# Reading a minibinder's interface with dephospho-CoA kinase

The target is dephospho-CoA kinase from an uncultured Campylobacter species, the enzyme that catalyzes the last step of coenzyme A synthesis. The sequence shown may be one domain of it.

Target sequence: MKFKHAVVITGSIGSGKSAVCELLRDRGFEIIDADRISHFVLDRCAAQVAEIFGAQYVVQKDVQATNLNPQAEFNARSDEVNLAPTRTSVDRKKLGELVFKNPAELAKLEALLHSKIMDEILSQAQALEAKEKLYFVDIPLFFEGKRYEFFDKVAVVYAPKETLIARVMTRNGLDYAAAKHRVELQIDIEQKCAMADFVIDNSGDLQNLRDETGSFLEKIA

The binder, a 94-residue helical minibinder, starts as: MSKKSRRQARKIRKALDELLDFLDENFDSDDPIVRMFRRLFRGYRDDNVSDLSEIYEDLFELRLAFPGNELFREIMEIFFKVFRKVLDELDDDR

Predicted complex (target, then binder):
């Protein structure tokens, strides 16, 4: 099925993709957040995680729920995100220590998750596609994964490599070498731009980003 | 760093070298996922890590970022094959 009204928003760690998404939301556009969906789907399976792996891998939340942290870049120590109120979540750190020590445990996790994350992304895209209006799909590792080829159009949020490194240093508390390593895990930002249909330049200040986002929206129209 | 931590770091580094060799021999080095894993594992080797906790956190988030990806599964099979002895020895550290 083609998603004619979808535009993928991607970029690199540190490019400011979340700022672009915020500007798009402020203008009333719907955005599907692939990272939030992945964590939401996992947390929705919390009862099964407890049954399969043990109750110690599930965390009960207080009824006076604390402020949930905003979305973060993949591989940048994301906070948990709830798309709907839940009283339980999966302890990803603890579960990771179990499943990546033991291939049998990883196989159980794979069987539980199967295609649920992709199915949820596609389900939300199908619902928005039916409205026949422009919407966005935020996929940080769009080019790396190659599993989202049914989305035809992609915009890259750009900043120069040294800017990406500096932003990761500040956000993640890393020295230059560690931040550079994190940036270099991903496809080079210039290569991503060469593969993109649109580029949104976030190398300047916020006003420049507003202008770039506006220009991007005019090109789509 | 303790004598035990230095010994564990040496074992992990050796396993990471073997893993990197396996990735080079068995996968397309231009594939973005393969390149990402190679760089990730090289980083842990260069940092001379003495335990696998950061690796496990990164692998979990990558699993969530690449739902249903067969290449991830194939790389994990090699990871377990190479790291089996190291994983057993780290569990026996106590």
């Amino acid at each position: 099925m083609k998603f004619k009204h979808a535009v993928v928003i991607t970029g690199s760690i540190g490019s400011g993709k979340s700022a672009v998404c915020e500007l798009l939301r402020d203008r009333g556009f719907e955005i599907i957040d692939a990272d939030r969906i992945s964590h939401f789907v996992l947390d929705r399976c919390a009862a099964q995680v407890a049954e399969i792996f043990g109750a110690q891998y599930v965390v009960q939340k207080d009824v006076q729920a604390t402020n949930l942290n905003p979305q973060a870049e993949f591989n940048a120590r994301s906070d948990e995100v709830n798309l709907a109120p839940t009283r339980t979540s999966v302890d990803r750190k603890k579960l990771g220590e179990l499943v990546f020590k033991n291939p049998a445990e990883l196989a159980k996790l794979e069987a539980l998750l199967h295609s649920k994350i992709m199915d949820e992304i596609l389900s939300q895209a199908q619902a928005l596609e039916a409205k026949e209006k422009l919407y966005f799909v935020d996929i940080p590792l769009f080019f790396e994964g190659k599993r989202y080829e049914f989305f035809d159009k992609v915009a890259v949020v750009y900043a120069p490599k040294e800017t990406l490194i500096a932003r990761v240093m500040t956000r993640n508390g890393l020295d230059y070498a560690a931040a550079k390593h994190r940036v270099e895990l991903q496809i080079d930002i210039e290569q991503k731009c060469a593969m993109a249909d649109f580029v949104i330049d976030n190398s300047g200040d916020l006003q420049n980003l507003r202008d770039e986002t506006g220009s991007f929206l005019e090109k789509i129209a | 760093m303790s004598k035990k931590s230095r010994r564990q770091a040496r074992k992990i580094r050796k396993a990471l070298d073997e893993l990197l060799d396996f990735l080079d021999e068995n996968f397309d080095s231009d594939d973005p996922i393969v390149r990402m894993f190679r760089r990730l594992f090289r980083g842990y080797r260069d940092d001379n890590v003495s335990d696998l906790s950061e690796i496990y956190e990164d692998l979990f988030e990558l699993r969530l970022a690449f739902p249903g990806n067969e290449l991830f599964r194939e790389i994990m099979e090699i990871f377990f094959k190479v790291f089996r002895k190291v994983l057993d020895e780290l569990d026996d550290d106590r």

The site on the target is mostly helical. It includes a stretch from Asp35 to Leu42, another from Arg92 to Met118, a loop-rich region around Leu141 and Glu144, and a patch near Leu185. The binder faces it with helices 2, 3 and 4 and the loop after helix 3.

All structures and binding effects here are computed predictions, and none has been measured. Each variant is built on the running best and compared with it.

## Arg73Tyr

What does Arg73Tyr do in binder helix 4? The variant ranks far lower than the starting design. Arg73 has no lasting contact with the target, whereas tyrosine lies against the target's Leu106 and hydrogen-bonds to its Glu110. Elsewhere, binder Arg39 loses its hydrogen bond to the backbone of target Glu184, and binder Glu57 its salt bridge to target Lys93. Accommodating the ring may shift the binder at the expense of distant contacts.

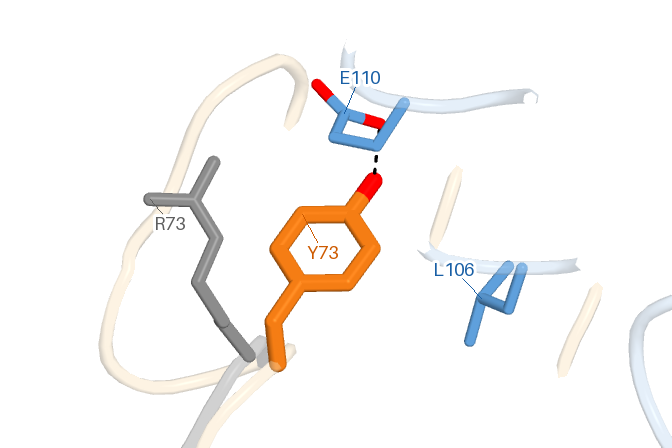
Arg73Tyr beside target Leu106 and Glu110, with the old side chain gray, the new one orange and target residues blue. Only one of the repeated predictions is pictured each time, with dashes for its possible hydrogen bonds; only those that persist from model to model count as bonds in the text.

## Leu59Gln

How does Leu59Gln fare in helix 3? The modelled interaction gets much weaker. Leu59 rests against the ring of target Phe100, and with glutamine the binder can no longer be placed reliably. A polar amide is probably a poor replacement in this greasy contact, and may also disturb the binder's own packing.

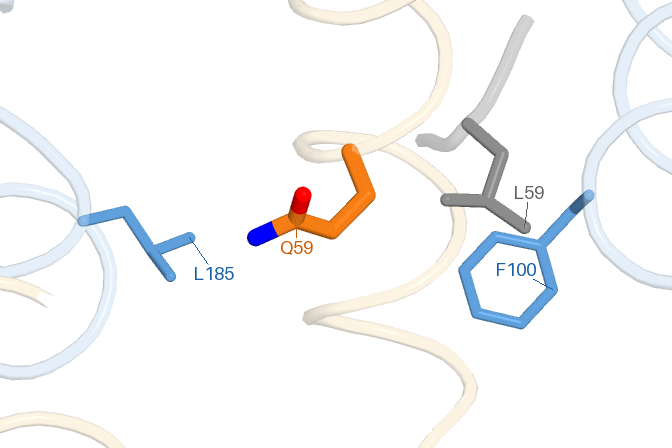
Leu59Gln with target Phe100 and Leu185.

## Leu64Met

What follows from Leu64Met, further along helix 3? It is computed to be unfavorable. Leucine only grazes its target neighbors, while methionine settles against Ser38, Leu42 and Ile117. Binder Phe80 also reaches target Lys101, but the backbone hydrogen bond from binder Gly68 to target Arg147 disappears. The longer chain may nudge the following loop out of place.

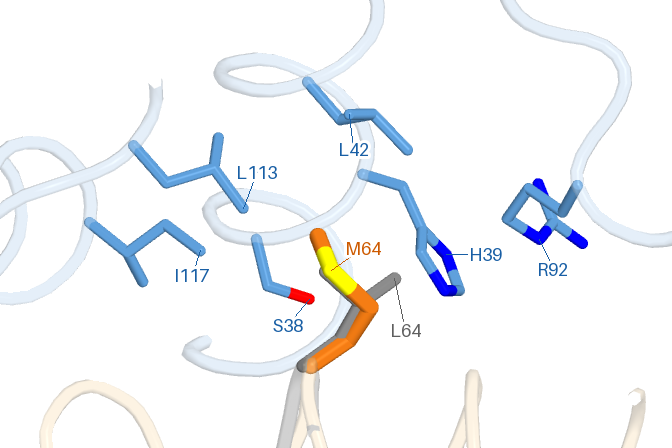
Leu64Met among target Ser38, His39, Leu42, Arg92, Leu113 and Ile117.

## Phe60Leu + Leu62Glu

What happens with Phe60Leu + Leu62Glu? The pair ranks far lower, and its placement on the target is uncertain. Phe60 fills a pocket formed by the target's Leu42, Arg92, Leu95, Gly96, Val99, Phe100 and Leu109, while binder Leu62 makes no regular contact. Leucine may underfill the pocket, or the new charge may unsettle helix 3; this variant cannot separate the two.

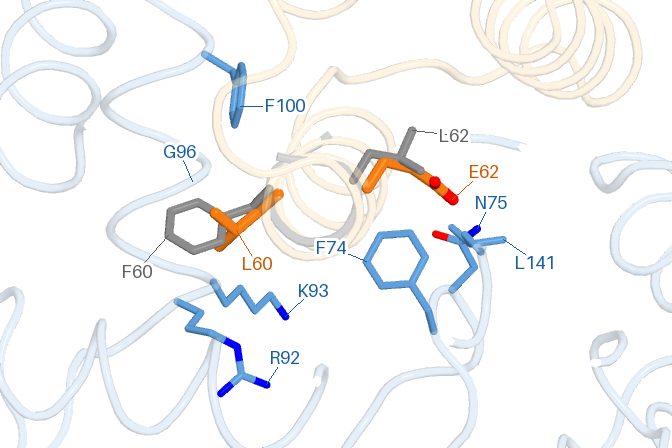
Phe60Leu + Leu62Glu laid onto the earlier design's pose, with target residues including Arg92, Gly96, Phe100 and Leu141.

## Asp58Glu + Arg63Lys

Both halves of Asp58Glu + Arg63Lys preserve charge, so what is their effect? The ranking is about the same. Binder position 58 stays clear of the target with either acid. Lys63 keeps arginine's salt bridge to target Glu110 but loses its contact with Leu113. Small gains at target His181 and Lys101 may offset that loss.

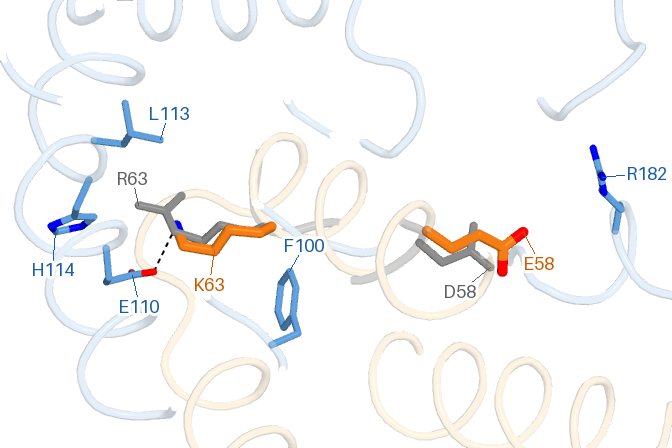
Asp58Glu + Arg63Lys with target Phe100, Glu110, Leu113, His114 and Arg182.

## Ile33Leu

What comes of Ile33Leu in helix 2? The variant ranks higher and becomes the running best, so Leu33 is carried forward. Isoleucine brushes the target's Glu144 and Gly145, and leucine brushes only Glu144, so the contacts do not explain the gain. Leucine generally suits helices better than the beta-branched isoleucine, and might steady the neighboring interface residues Pro32 and Met36 of the binder.

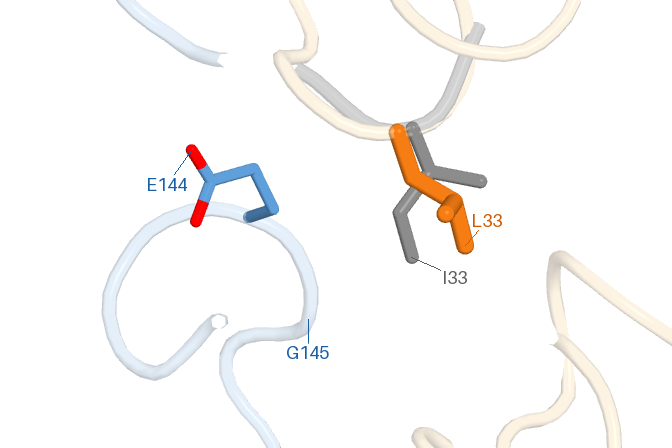
Ile33Leu near target Glu144 and Gly145.

## Arg39Lys

How does the binder respond to Arg39Lys? The modelled interaction is essentially unchanged, and arginine stays. Both residues hydrogen-bond to the backbone of target Glu184 and lean on Leu185. A long chain with a hydrogen-bond donor at its tip appears sufficient here.

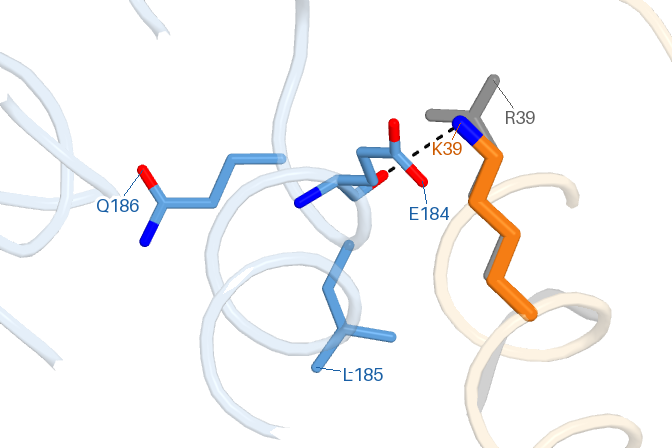
Arg39Lys with target Glu184, Leu185 and Gln186.

## Ala65Arg

What does Ala65Arg do at the end of helix 3? It is computed to be roughly neutral and is not kept. Alanine only skims target Leu141 and Tyr148, whereas arginine forms a salt bridge with Asp35 and touches Pro140. The cost of ordering a flexible chain and stripping water from the charges may cancel the benefit.

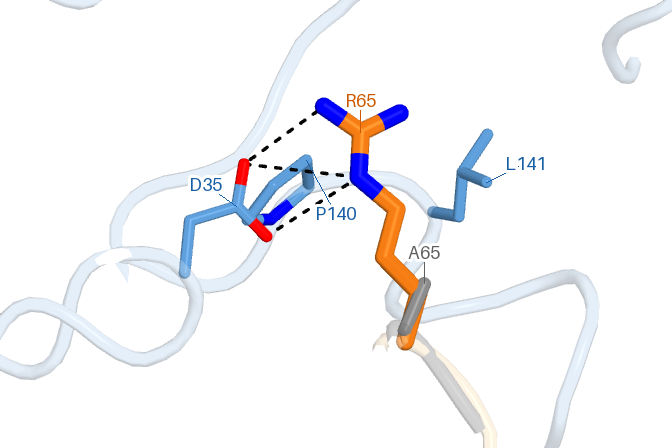
Ala65Arg with target Asp35, Pro140 and Leu141.

## Ser53Gln

And Ser53Gln, earlier in the same helix? This variant ranks level with the running best, which keeps serine. Ser53 hardly reaches target Glu97; glutamine extends to target Lys93, lying along it and hydrogen-bonding to its backbone. Such a bond at the edge of the site may be worth little more than the bonds to water it replaces.

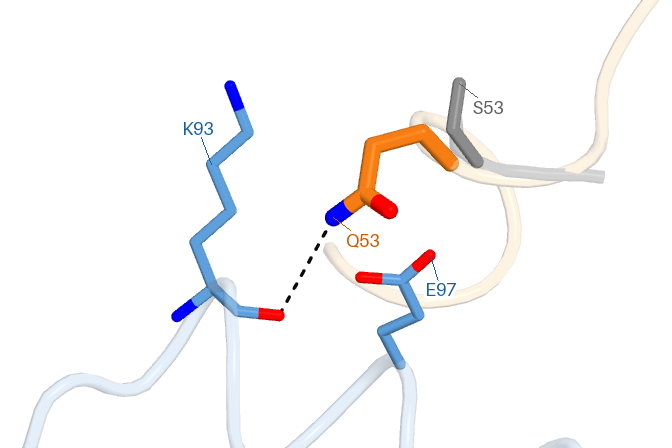
Ser53Gln with target Lys93 and Glu97.

## Leu40Phe + Phe72Trp

What is the effect of Leu40Phe + Phe72Trp, in helices 2 and 4? The modelled interaction gets much weaker. Phe40 largely gives up leucine's contact with target Leu185. Trp72 still meets target Phe100 and adds a hydrogen bond to Glu110. Binder Arg39 gains a bond to the backbone of target Gln186, but binder Pro32, Met36 and Glu57 lose their links to target Glu144, Gln186 and Lys93, respectively. Extra bulk may pry the interface out of register, though neither substitution can be singled out.

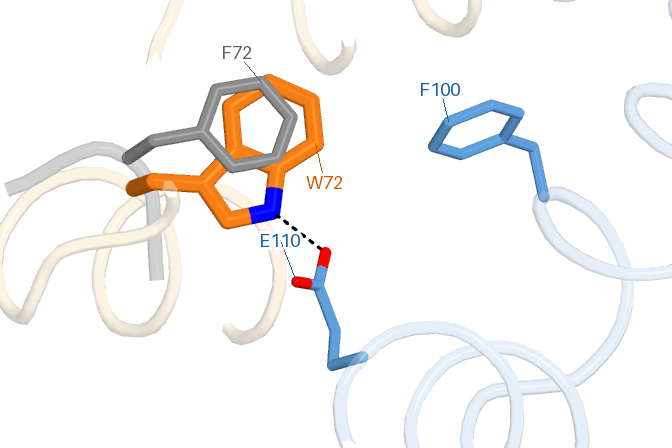
Phe72Trp with target Phe100 and Glu110.

## Arg63Phe + Phe80Gln

Arg63Phe + Phe80Gln adds one ring and removes another; where does that leave the binder? It ranks about the same, and neither substitution is retained. Phe63 gives up the salt bridge to target Glu110 but spreads across Phe100, Leu106, Leu109, Glu110 and His114, with a backbone hydrogen bond to His114. Gln80 hydrogen-bonds to the backbone of target Val99 and still touches Phe100 and Pro103, but loses Asn102 and Leu106. Binder Glu57 also parts from target Lys93. Gains and losses may balance, or both substitutions may be neutral.

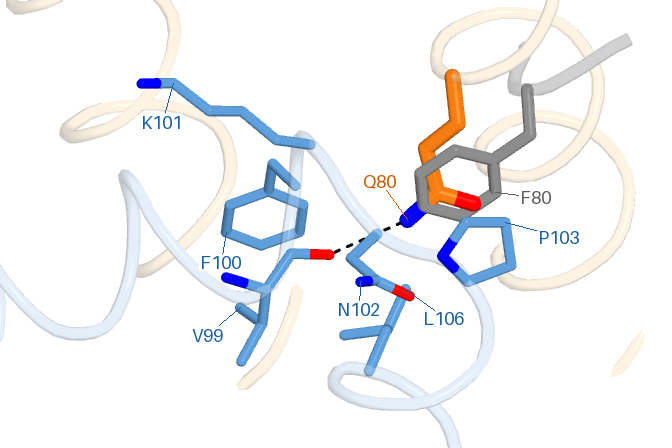
Phe80Gln with target Val99, Phe100, Lys101, Asn102, Pro103 and Leu106.

## Leu87Phe

What about Leu87Phe, late in helix 4? The computed effect is negligible, so leucine remains. Either side chain lies against target Lys101, and the larger ring finds no new partner. The hydrocarbon stem of that lysine seems equally well served by both.

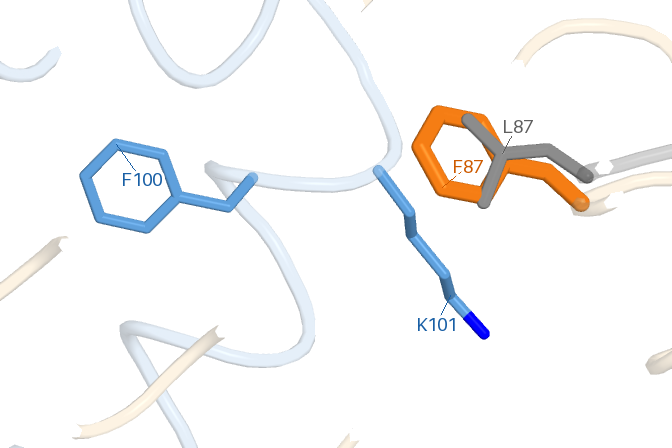
Leu87Phe with target Phe100 and Lys101.

## Arg63Pro + Phe66Leu

How does Arg63Pro + Phe66Leu compare? The variant ranks lower. Pro63 touches target Phe100 but loses arginine's contacts with Glu110 and Leu113. Leu66 keeps target Leu141 but falls short of Glu144 and Gly145, and binder Met36 comes away from target Leu141, Glu144 and Gln186. New contacts, including a salt bridge from binder Asp31 to target Lys146, do not make up the difference. Proline could distort helix 3, the smaller residue at 66 could loosen the hydrophobic cluster, or both.

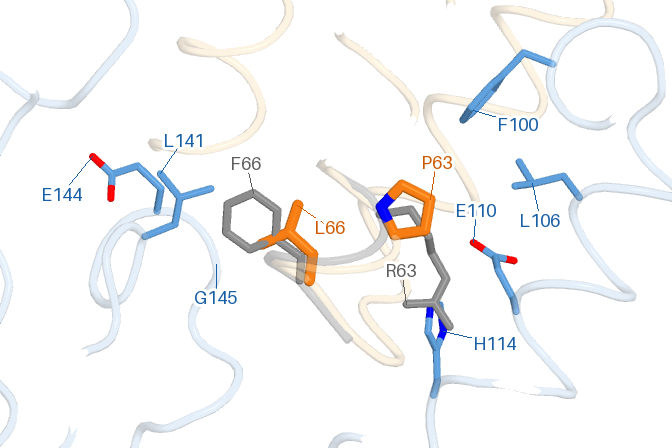
Arg63Pro + Phe66Leu with target residues including Phe100, Glu110, Leu141, Glu144 and Gly145.

## Phe66Arg

What does Phe66Arg do in the loop after helix 3? It is computed to be strongly unfavorable. Phenylalanine covers the target's Leu141, Glu144 and Gly145; with arginine, no dependable binding arrangement emerges. Although Glu144 is acidic, this patch apparently calls for a nonpolar surface more than an opposite charge.

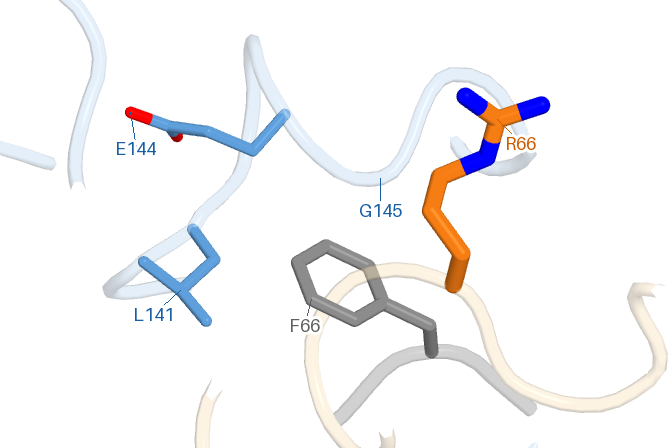
Phe66Arg with target Leu141, Glu144 and Gly145.

## Arg63Ile

What happens with Arg63Ile alone? The modelled interaction holds about steady, and the running best is unchanged. Isoleucine trades the salt bridge to target Glu110 for nonpolar contact with Phe100 and Leu106. Binder Leu64 gains target His39 and binder Gly68 a backbone bond to His114, while binder Arg39 and Glu57 lose contact with target Leu185 and Lys93. The salt bridge at 63 therefore looks replaceable.

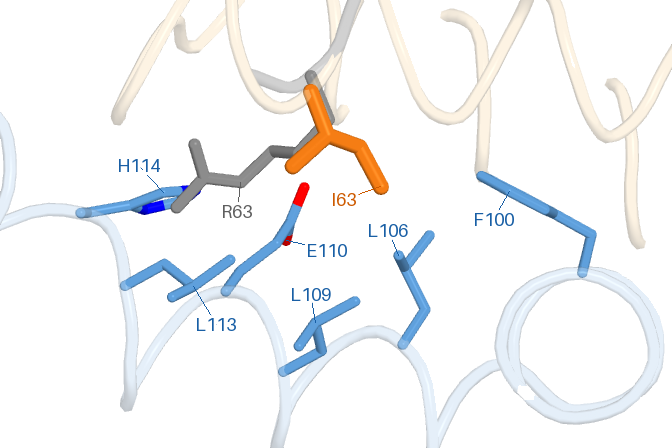
Arg63Ile with target Phe100, Leu106, Leu109, Glu110, Leu113 and His114.

## Ala65Val + Phe66Ala

How do the neighboring substitutions Ala65Val + Phe66Ala fare? They rank far lower, with no trustworthy position for the binder. Ala65 has only glancing contacts to lose, whereas Ala66 lacks the ring that covers target Leu141, Glu144 and Gly145. Losing that ring is a likely cause, consistent with the other variants at 66, but valine may contribute.

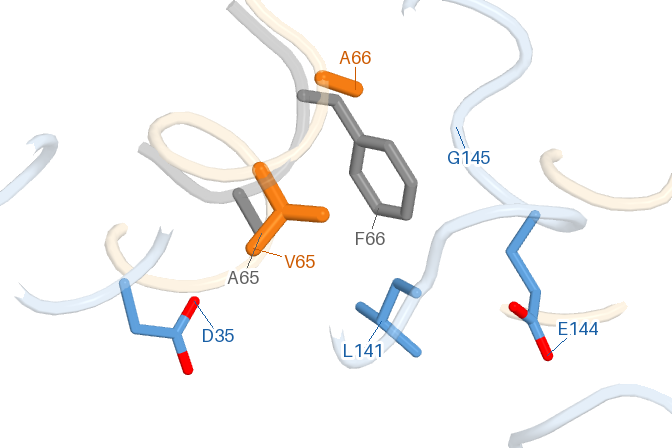
Ala65Val + Phe66Ala with target Asp35, Leu141, Glu144 and Gly145.

## Leu40Met + Arg63Phe

What results from Leu40Met + Arg63Phe? The modelled interaction gets stronger, and this variant becomes the running best. Met40 only brushes target His181 and Leu185, a looser contact than leucine's. Phe63 drops the salt bridge and lies against target Leu106, Leu109, Glu110 and His114, with a backbone hydrogen bond to His114. Binder Pro67 and Gly68 also engage that histidine, and binder Leu64 meets target His39. Meanwhile binder Glu57, Phe60 and Phe72 lose packing with target Lys93, Val99 and Phe100, respectively.

A closer fit around His114 is a plausible explanation. However, Phe63 brings no net gain when paired with Gln80, and neither substitution here is tested alone, so the credit belongs to the pair.

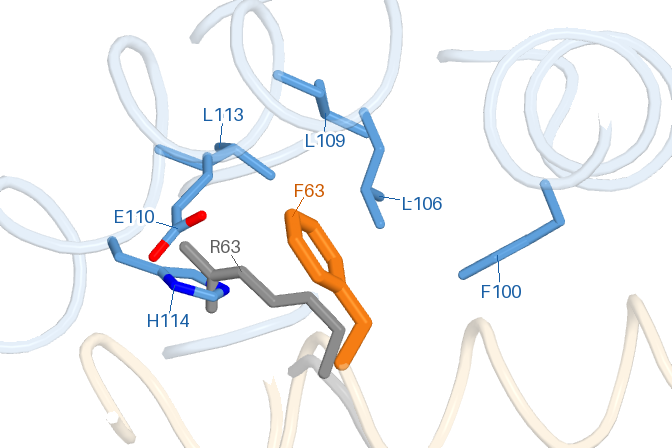
Arg63Phe with target Phe100, Leu106, Leu109, Glu110, Leu113 and His114.

## The resulting design

The best design overall carries Ile33Leu + Leu40Met + Arg63Phe. It ranks higher than the start, and its interface is predicted with confidence.

Final sequence: MSKKSRRQARKIRKALDELLDFLDENFDSDDPLVRMFRRMFRGYRDDNVSDLSEIYEDLFELFLAFPGNELFREIMEIFFKVFRKVLDELDDDR

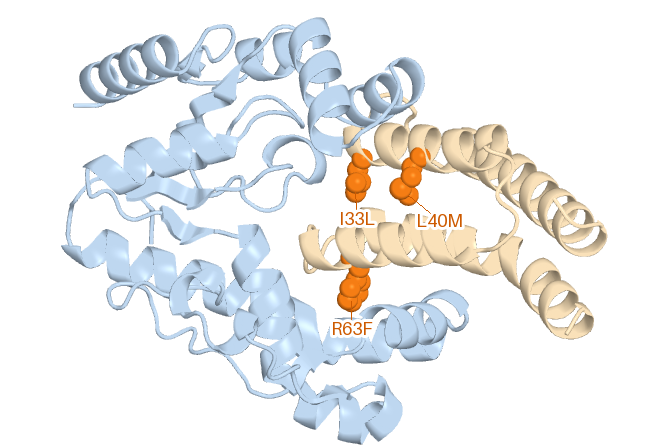
The whole final complex, with the target pale blue, the binder pale orange and side chains that differ from the start as orange spheres.

## What this target wants from a binder

The predictions favor a hydrophobic cluster around target Phe100, supplied by binder Tyr56, Leu59, Phe60, Met76 and Phe80, with Phe60 reaching into the pocket beside target Leu42 and Leu109. They also favor phenylalanine at binder position 66, which joins Met36 against target Leu141 and Glu144. The evidence is most direct for Leu59 and Phe66, where single polar or charged substitutions are computed to be very costly.

Binder position 63 accepts basic or hydrophobic side chains, and phenylalanine there together with Met40 is favored, as is leucine at 33. Position 39 takes arginine or lysine to reach the backbone of target Glu184, and position 87 takes leucine or phenylalanine. In the final model, binder Glu61 and Arg73 form salt bridges with target Arg92 and Glu110, though these are not tested in isolation in that design.

The predictions argue against polar residues at 59, charge at 66, tyrosine at 73 and methionine at 64. From paired substitutions, they also caution against shrinking Phe60 or Phe66, an acid at 62, proline at 63, and enlarging 40 and 72 together. Added polar contacts at 53 and 65 bring no computed gain. Above all, the models favor substitutions that preserve the hydrophobic anchors, since a new local contact often comes with losses elsewhere.